# Substitutions at a nanobody interface with a Sphingomonas ACT domain-containing protein

A surface that mixes small hydrophobic side chains with arginines poses a chemical problem: covering the former also takes water away from the latter. The site considered here, on the β-strands of an ACT domain-containing protein from an unclassified Sphingomonas, was such a surface, and the binder was a nanobody (VHH).

Target sequence: MRAAHHPAPAPGLHRATTTLVGVTTSCPSGLMRVLDAVLVTGGVPTQIAVRRAAASFRFSVVVADSAASPDRLRNRIAQIVGVRVVAARA

Starting nanobody sequence: QVQLQESGGGLVQAGGSLRLSCAAAGRNFIILDMGWFRQAPGKEREFVGTMDWVDGITYYADSVKGRFIISRDNAKNTVYLQMNSLKPEDTAVYYCAADVYDLGSYRFYDYWGQGTQVTVSS

In silico complex, binder last:
């Protein structure tokens, strides 16, 4: 594997983790689509939490090794129907 | 951890108004919703209303719809309950409650305030 114009990124081990926190109206299908989108960026979900609320499901996904910035992860996840991102933090 | 602090309770005559406040204090957390419950002596705690912190949409118990208004100040992590047209049956201890994500433990928690007394005299 070759990094373009950066030192070869040791395979994901030097990248900051990103915590995605959000809501979905359809769990588990909404959460599965979130996880799939994370994987497409090369990200590794290391922790996952879900909580049911009155009208929604709250979720968090801690992501390691993604090449995407927190903002790019947020934007990708936000395009999933029924999913709203509350936070994407390093 | 997160701590919730209610304020603004007191004695008010029927037909009057009162505004409650609840501030969330702490570090490294994300609020998902905040709202209000109440408990009259000898009765079960009942839902009053809540605000989804993500989109600001409010939900109310039927007994308070049209009289109580929930609002917030995001910068202060504070939720408010404006109580209008108060009735003696609104007399209760009012509790603030919040669903919070703790970024340090990666878990969702329910937090509760200590309660503030509201007494509506006829």
């Amino acid at each position: 594997m070759r990094a373009a114009h950066h030192p070869a990124p040791a395979p994901g081990l030097h990248r900051a983790t990103t915590t995605l926190v959000g809501v979905t109206t359809s769990c588990p299908s909404g959460l599965m689509r979130v996880l799939d989108a994370v994987l497409v960026t090369g990200g590794v979900p290391t922790q996952i939490a879900v909580r049911r609320a009155a009208a929604s499901f709250r979720f968090s996904v801690v992501v390691a090794d993604s090449a995407a910035s927190p903002d790019r992860l947020r934007n990708r996840i936000a395009q999933i129907v029924g999913v709203r991102v509350v936070a994407a933090r390093a | 951890q997160v701590q919730l602090q209610e304020s603004g309770g007191g004695l008010v005559q029927a037909g009057g108004s009162l505004r409650l406040s609840c501030a969330a204090a702490g570090r490294n957390f994300i609020i998902l919703d905040m709202g209000w419950f109440r408990q009259a002596p000898g009765k079960e705690r009942e839902f009053v209303g809540t605000m989804d912190w993500v989109d600001g949409i409010t939900y109310y118990a039927d007994s308070v719809k049209g009289r109580f208004i929930i609002s917030r100040d995001n910068a202060k992590n504070t939720v408010y309950l404006q109580m209008n047209s108060l009735k003696p049956e609104d007399t209760a201890v009012y509790y603030c409650a919040a669903d919070v994500y703790d970024l340090g433990s990666y878990r969702f928690y329910d937090y509760w305030g200590q309660g503030t007394q509201v007494t509506v005299s006829s």

All structures and effects on binding were computed with a model, and none was measured. Residues were numbered sequentially along each chain rather than by an antibody scheme. In each round, a script made substitutions in the parent sequence, the best design up to that point, and the variant was compared with that parent.

## CDR2 and the base of CDR3

Round 1 tested V54L in CDR2, where Val54 lay against target Val23, Arg84 and Val86. Predicted binding strength seemed about level with that of the parent sequence, which was retained. Leu54 still met Arg84 and Val86 but no longer Val23, so the longer side chain apparently added nothing. Binder Leu32 and Asp52 also lost their polar links to target Arg58.

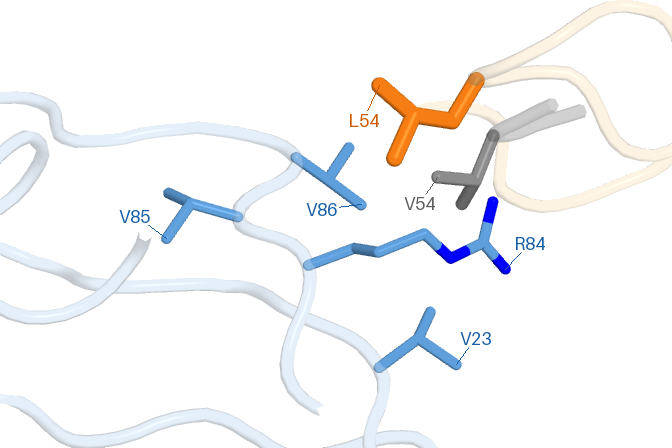
V54L is shown with target Val23, Arg84 and Val86, the old side chain in gray, the new one in orange and target residues in blue. Dashes in these pictures mark polar contacts in a single prediction; the text goes by what most predictions agree on, which may be fewer bonds.

Round 2 tested Y59R+F108I. Tyr59 in CDR2 grazed target Ala55, while Phe108 in CDR3 covered target Ala49, Arg51, Arg58 and Phe59, with a backbone hydrogen bond to Arg51. The model expected binding to fall sharply. The variant could not be placed reliably; losing the broad ring at 108 or adding positive charge against an arginine-rich site could each have contributed.

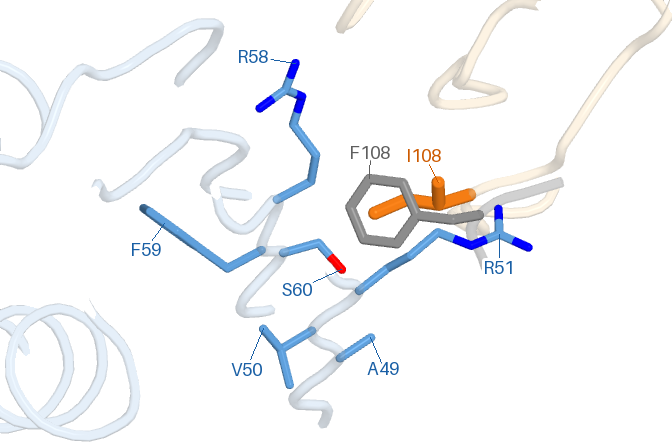
F108I is shown with target Ala49, Arg51, Arg58 and Phe59.

In round 3, D99F replaced a CDR3 aspartate that formed a salt bridge with target Arg51. The prediction was essentially no change in binding, and the parent sequence stayed. Phe99 rested on target Arg51 and Arg58, and this packing may have offset the loss of the salt bridge and of backbone hydrogen bonds from binder Leu32 and Phe108.

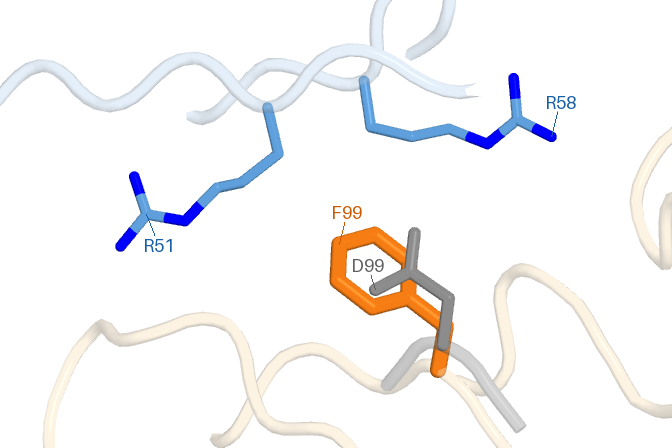
D99F is shown with target Arg51 and Arg58.

## CDR1 and the middle of CDR3

Round 4 introduced N28D+I30V into CDR1. Asn28 had no consistent partner, and Ile30 touched target Val21 and Arg89. Modelled binding strength seemed higher than for the parent sequence, and both substitutions were carried forward. Val30 now contacted target Val86, while Asp28 remained unpaired. A better fit of the smaller side chain and long-range attraction to the arginines were both plausible reasons.

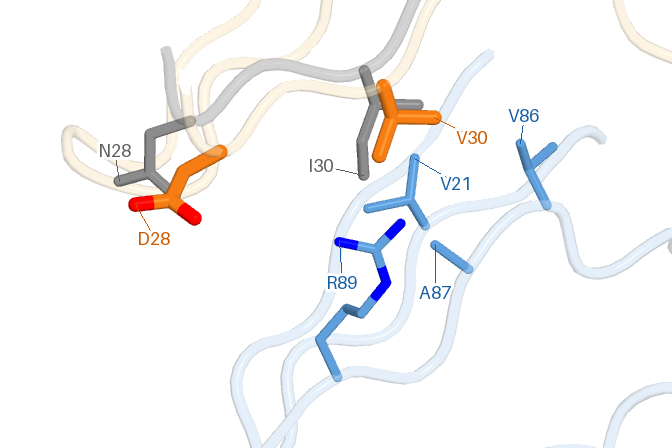
N28D+I30V is shown with target Val21, Val86, Ala87 and Arg89.

Round 5 tested I31A+Y106Q. Ile31 in CDR1 brushed target Val86, and Tyr106 in CDR3 lay over target Gln47 and Val62. Binding was expected to fall steeply, and no dependable arrangement of the complex emerged. Glutamine may have covered Val62 poorly, although alanine could also have altered the shape of CDR1.

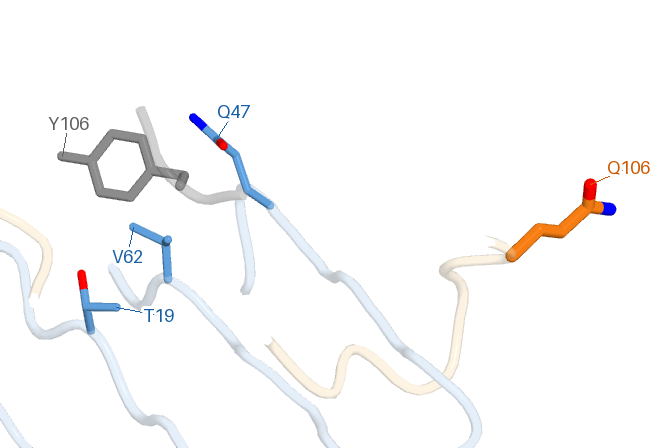
Y106Q, overlaid on the parent's pose, is shown with target Thr19, Gln47 and Val62.

Round 6 made L103F+Y109A in CDR3, where Leu103 contacted target Thr19 and Arg89 and Tyr109 scarcely reached target Arg51. The result was a better predicted binder, which became the parent sequence. Phe103 additionally reached target Val21 and Ala87, suggesting fuller burial of nonpolar surface. Binder Asp28 gained a salt bridge with target Arg89, while binder Asp55 lost its bridge to target Arg84.

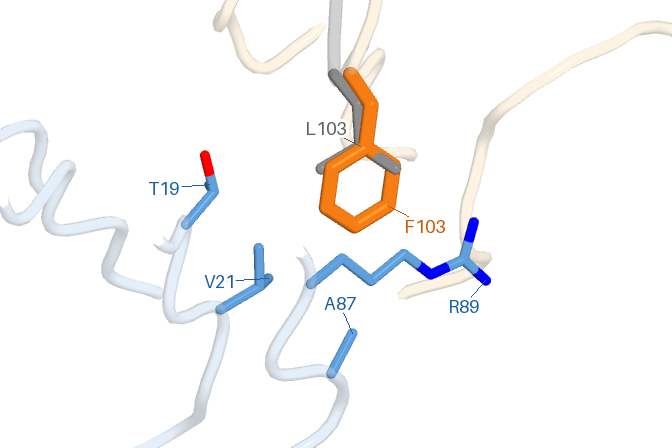
L103F is shown with target Thr19, Val21, Ala87 and Arg89.

Round 7 applied F103L alone, removing the ring that spanned target Thr19, Val21, Ala87 and Arg89. Computed binding strength seemed far lower than for the parent sequence. Leu103 kept only Thr19 and Arg89. This reversal isolated position 103 and suggested that the ring's reach, rather than Y109A, accounted for the preceding gain.

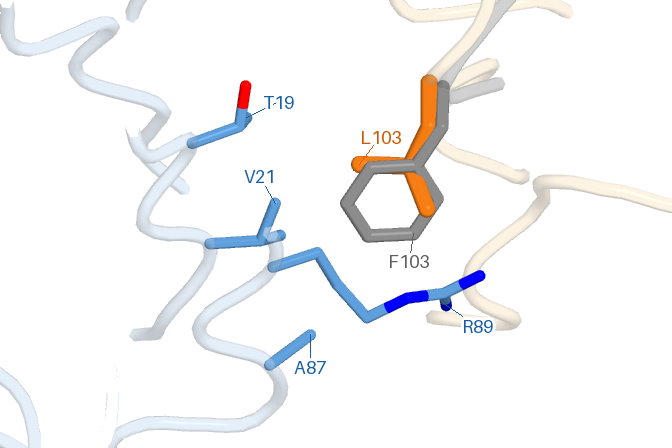
F103L is shown with target Thr19, Val21, Ala87 and Arg89.

Round 8 tested F103L+Y106V, changing the same phenylalanine along with Tyr106, which then rested on target Val62. The model expected a large fall in binding. Leu103 retained only target Thr19, and Val106 hardly reached target Gln47 or Val62. Both replacements were probably too short, but F103L alone had been so costly that the share of Y106V was unclear.

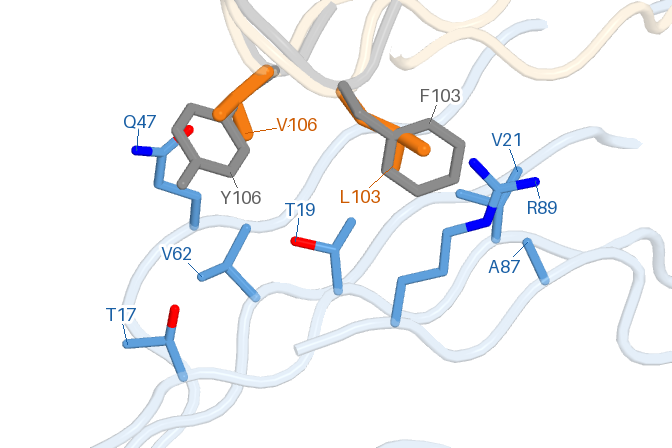
F103L+Y106V is shown with target Thr19, Val21, Gln47, Val62 and Arg89.

Round 9 returned to CDR1 with V30I+L32F. Val30 touched target Val86, and Leu32 met target Arg58 through packing and a backbone hydrogen bond. The prediction was a much worse binder, with no well-defined position on the target. Enlarging both residues may have crowded the loop against the strands.

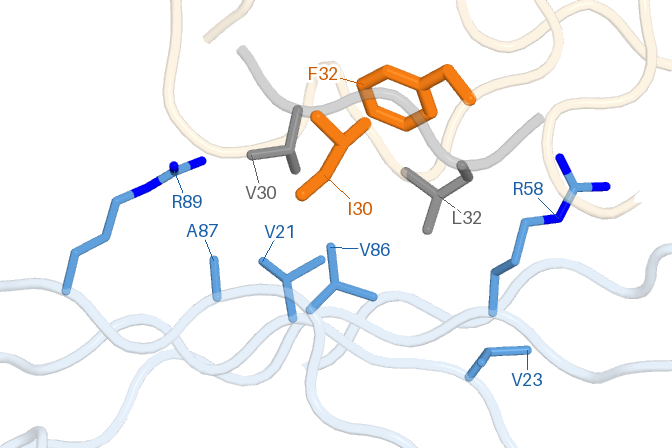
V30I+L32F is shown with target Val21, Val23, Arg58 and Val86.

## Contacts around target Arg51 and Arg58

Round 10 tested I57T+D99E. Ile57 in CDR2 made no lasting target contact, whereas Asp99 by then formed salt bridges with target Arg51 and Arg58. Predicted binding strength seemed higher than for the parent sequence, and both substitutions were kept. Glu99 preserved the bridges and also lay along Arg58, while Thr57 stayed out of contact. The extra methylene may have improved the fit, though neither substitution was tested alone.

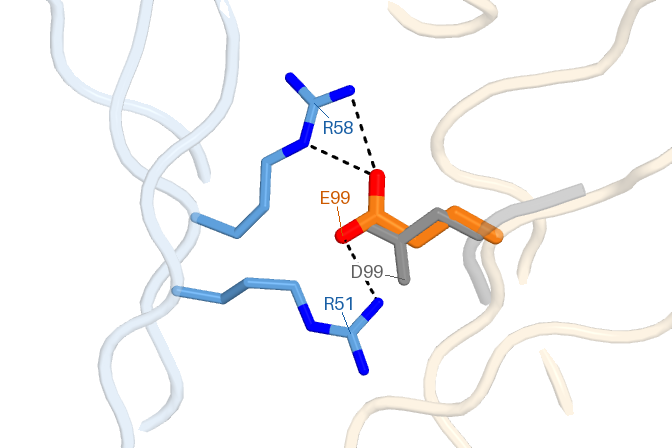
D99E is shown with target Arg51 and Arg58.

Round 11 introduced D28M+F108L. Asp28 paired with target Arg89, and Phe108 covered target Val21, Ala49, Arg51 and Arg58 through Ser60. Binding was expected to drop sharply. Met28 only grazed Arg89, and Leu108 lost Val21, Ala49, Ser60 and the backbone hydrogen bond to Arg51. The lost charge and the smaller footprint could both have mattered.

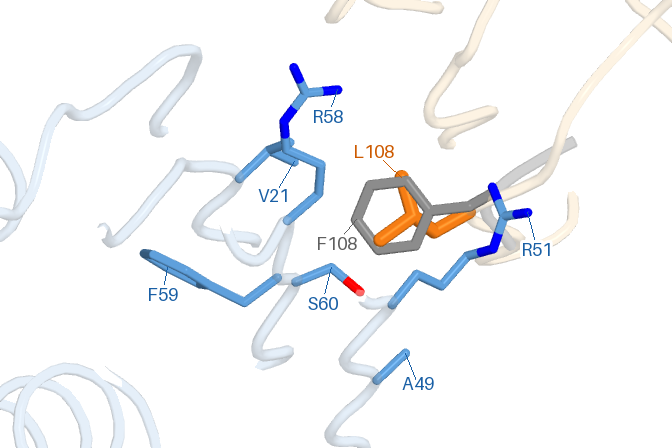
F108L is shown with target Val21, Ala49, Arg51, Arg58 and Ser60.

In round 12, E99D+F103L reverted Glu99, which bridged target Arg51 and Arg58, and Phe103, which touched target Thr19, Val21 and Arg89. This gave a far worse predicted binder. Asp99 kept the bridges without the packing, Leu103 lost Val21, and binder Asp28 parted from target Arg89. Given round 7, F103L was probably enough to explain the loss.

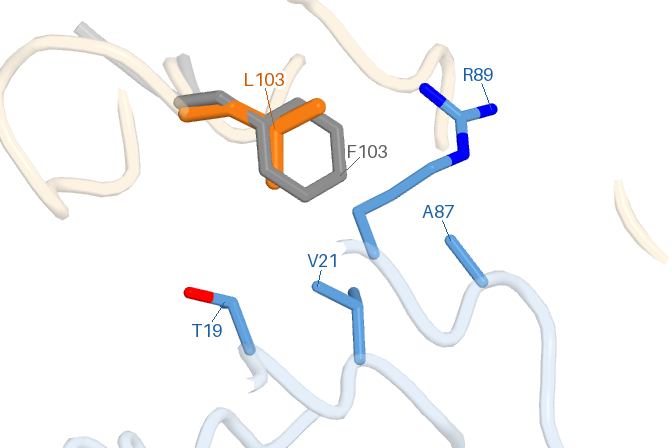
F103L is shown with target Thr19, Val21, Ala87 and Arg89.

Round 13 tested D55E+F108S. Asp55 in CDR2 was again paired with target Arg84, and Phe108 occupied its patch around target Ala49 and Phe59. Modelled binding strength seemed far below that of the parent sequence. Glu55 kept the salt bridge, but Ser108 made no stable contact, pointing to the missing ring as the likelier cause.

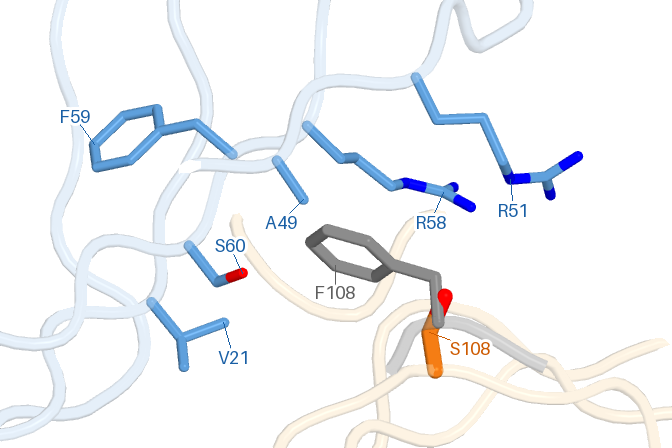
F108S is shown with target Ala49, Arg51, Arg58 and Phe59.

Round 14 made L32Q+D110E. Leu32 lay against target Arg58 and Val86, and Asp110 in CDR3 formed a salt bridge with target Arg51. The model expected binding to fall. Gln32 hydrogen-bonded to Arg58 but left Val86, Glu110 had no regular partner, and binder Glu99 lost its bridge to Arg58. The new hydrogen bonds apparently did not repay the lost packing and ion pairs.

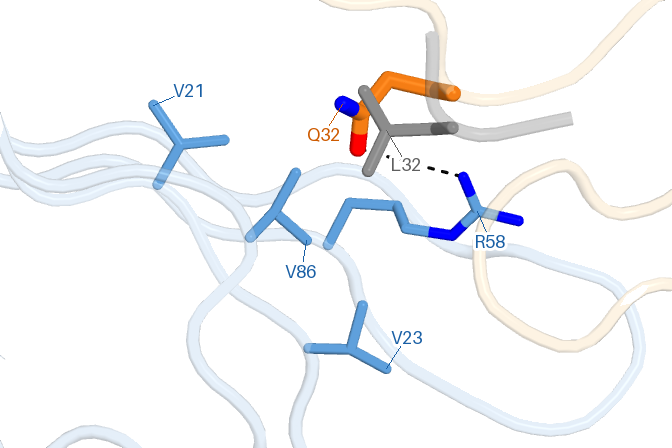
L32Q is shown with target Val21, Val23, Arg58 and Val86.

Round 15 tested Y101P+D110N in CDR3. Tyr101 covered target Thr19, Val21 and Ser60 and hydrogen-bonded to the serine, while Asp110 paired with target Arg51. The prediction was a much worse binder, whose placement remained uncertain. Proline removed the aromatic ring and may have distorted the loop, and asparagine could not form a salt bridge.

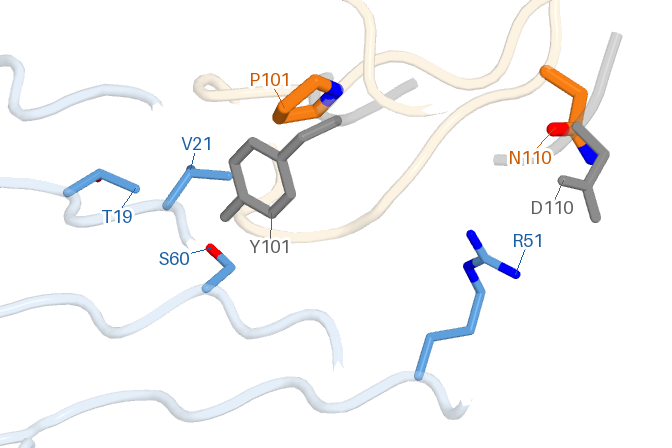
Y101P+D110N is shown with target Thr19, Val21, Arg51 and Ser60.

In round 16, D28Y+F108K replaced the aspartate paired with target Arg89 and the ring lying on target Arg51, Arg58 and their neighbors. Computed binding strength seemed far lower than for the parent sequence. No reliable complex was obtained, but removing an acid and placing lysine beside arginines would plausibly have worsened the match of charges.

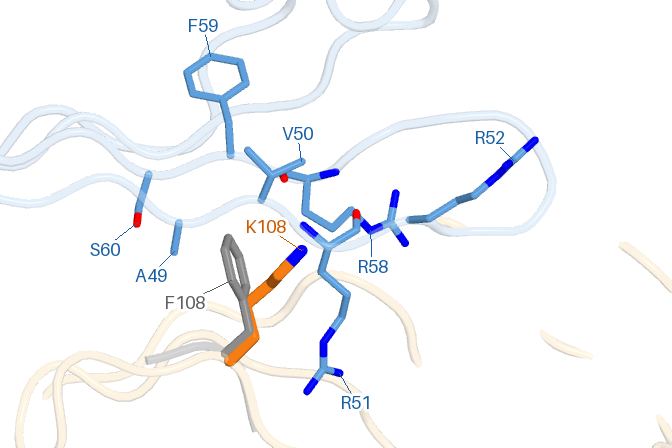
F108K, overlaid on the parent's pose, is shown with target Ala49, Arg51, Arg58 and Phe59.

## The loops beside target Arg58 and Arg84

Round 17 tested L32K+Y59L. Leu32 contacted target Arg58 and Val86, whereas binder Tyr59 had no persistent partner. Binding was expected to fall steeply, and the model did not settle on an orientation. Repulsion between Lys32 and target Arg58 was a reasonable explanation, although Tyr59 might also have supported the nanobody's own loops.

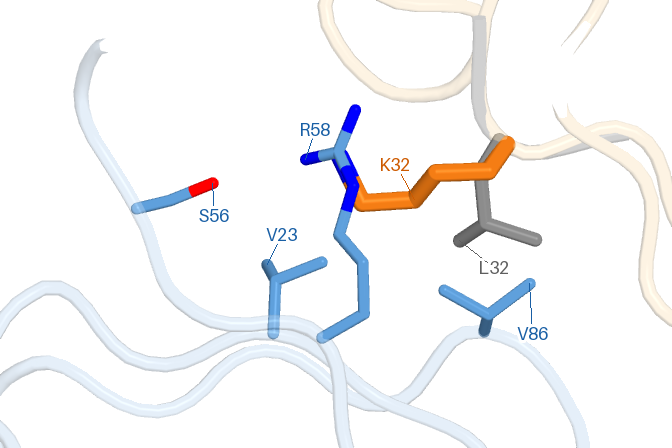
L32K, overlaid on the parent's pose, is shown with target Val23, Arg58 and Val86.

Round 18 introduced D55S+E99T, replacing the acids paired with target Arg84 and with target Arg51 and Arg58, respectively. The result was a far worse predicted binder. Neither new residue held a contact, and the nanobody shifted on the target. Unlike phenylalanine in round 3, threonine offered no packing in exchange for the charge, which may have compounded the loss at position 55.

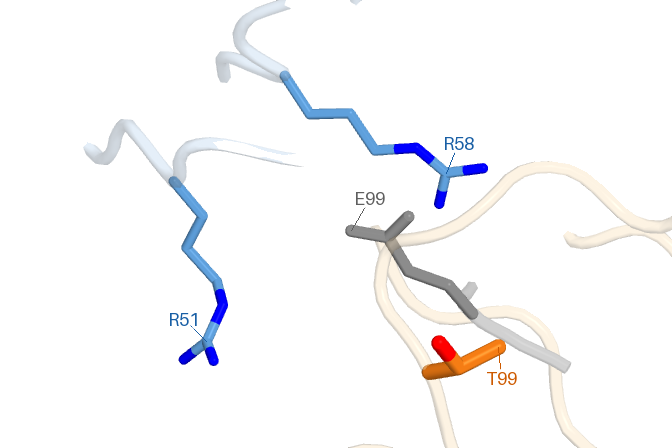
E99T is shown with target Arg51 and Arg58.

Round 19 tested D52L in CDR2. Asp52 had originally formed a salt bridge with target Arg58 but by then only skimmed it. Predicted binding strength seemed higher than for the parent sequence, and the substitution was kept. Leu52 lightly touched target Val23 and Arg58, binder Asp33 regained a salt bridge with Arg58, and binder Val30 reached target Ala87. Removing a poorly paired charge may have lowered the cost of desolvation, but leucine's own contacts did not explain the gain.

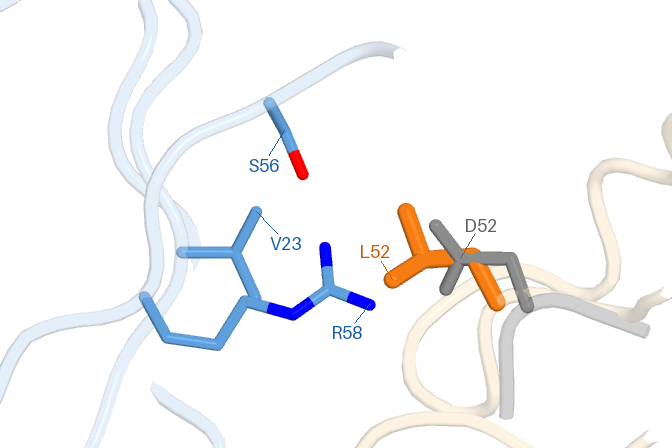
D52L is shown with target Val23, Ser56 and Arg58.

## The whole interface

The best design came from round 19 and carried N28D+I30V+D52L+I57T+D99E+L103F+Y109A. It was predicted to bind far better than the starting nanobody, and its interface was modelled with confidence.

Final nanobody sequence: QVQLQESGGGLVQAGGSLRLSCAAAGRDFVILDMGWFRQAPGKEREFVGTMLWVDGTTYYADSVKGRFIISRDNAKNTVYLQMNSLKPEDTAVYYCAAEVYDFGSYRFADYWGQGTQVTVSS

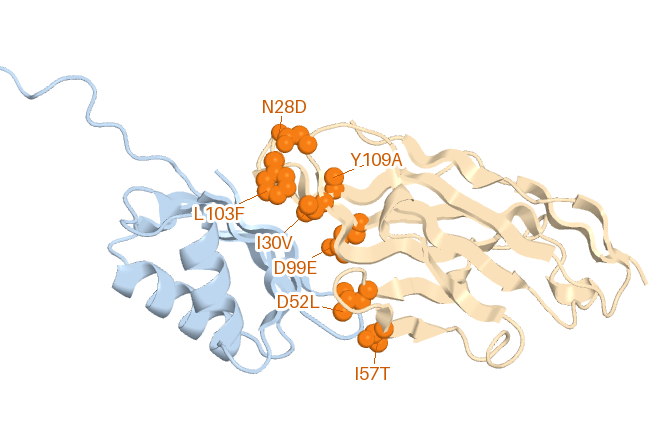
The final complex is shown with the target in pale blue, the binder in pale orange and side chains that differ from the start as orange spheres.

The predictions favored aromatic CDR3 side chains spread across the strands. The clearest case was binder Phe103, on target Thr19, Val21 and Arg89, where leucine was a poor substitute. Binder Phe108 covered the patch around target Ala49, binder Tyr101 lay on target Thr19, Val21 and Ser60, and binder Tyr106 on target Gln47 and Val62. Every variant lacking one of these three rings fared much worse, although each also carried another substitution. Near target Val86, the favored designs had aliphatic residues at binder positions 30, 32 and 54.

The predictions also favored acids positioned to meet the arginines: binder Asp28 with target Arg89, Asp33 with Arg58, Asp55 with Arg84, Glu99 with Arg51 and Arg58, and Asp110 with Arg51. Negative charge was not preferred everywhere, since phenylalanine matched aspartate at binder position 99 and leucine outperformed a poorly paired aspartate at 52. On evidence drawn mostly from paired substitutions, the changes to avoid were removing the contacting rings, adding positive charge, enlarging binder residues 30 and 32 together, making residue 32 polar, and exchanging well-paired acids for small neutral residues.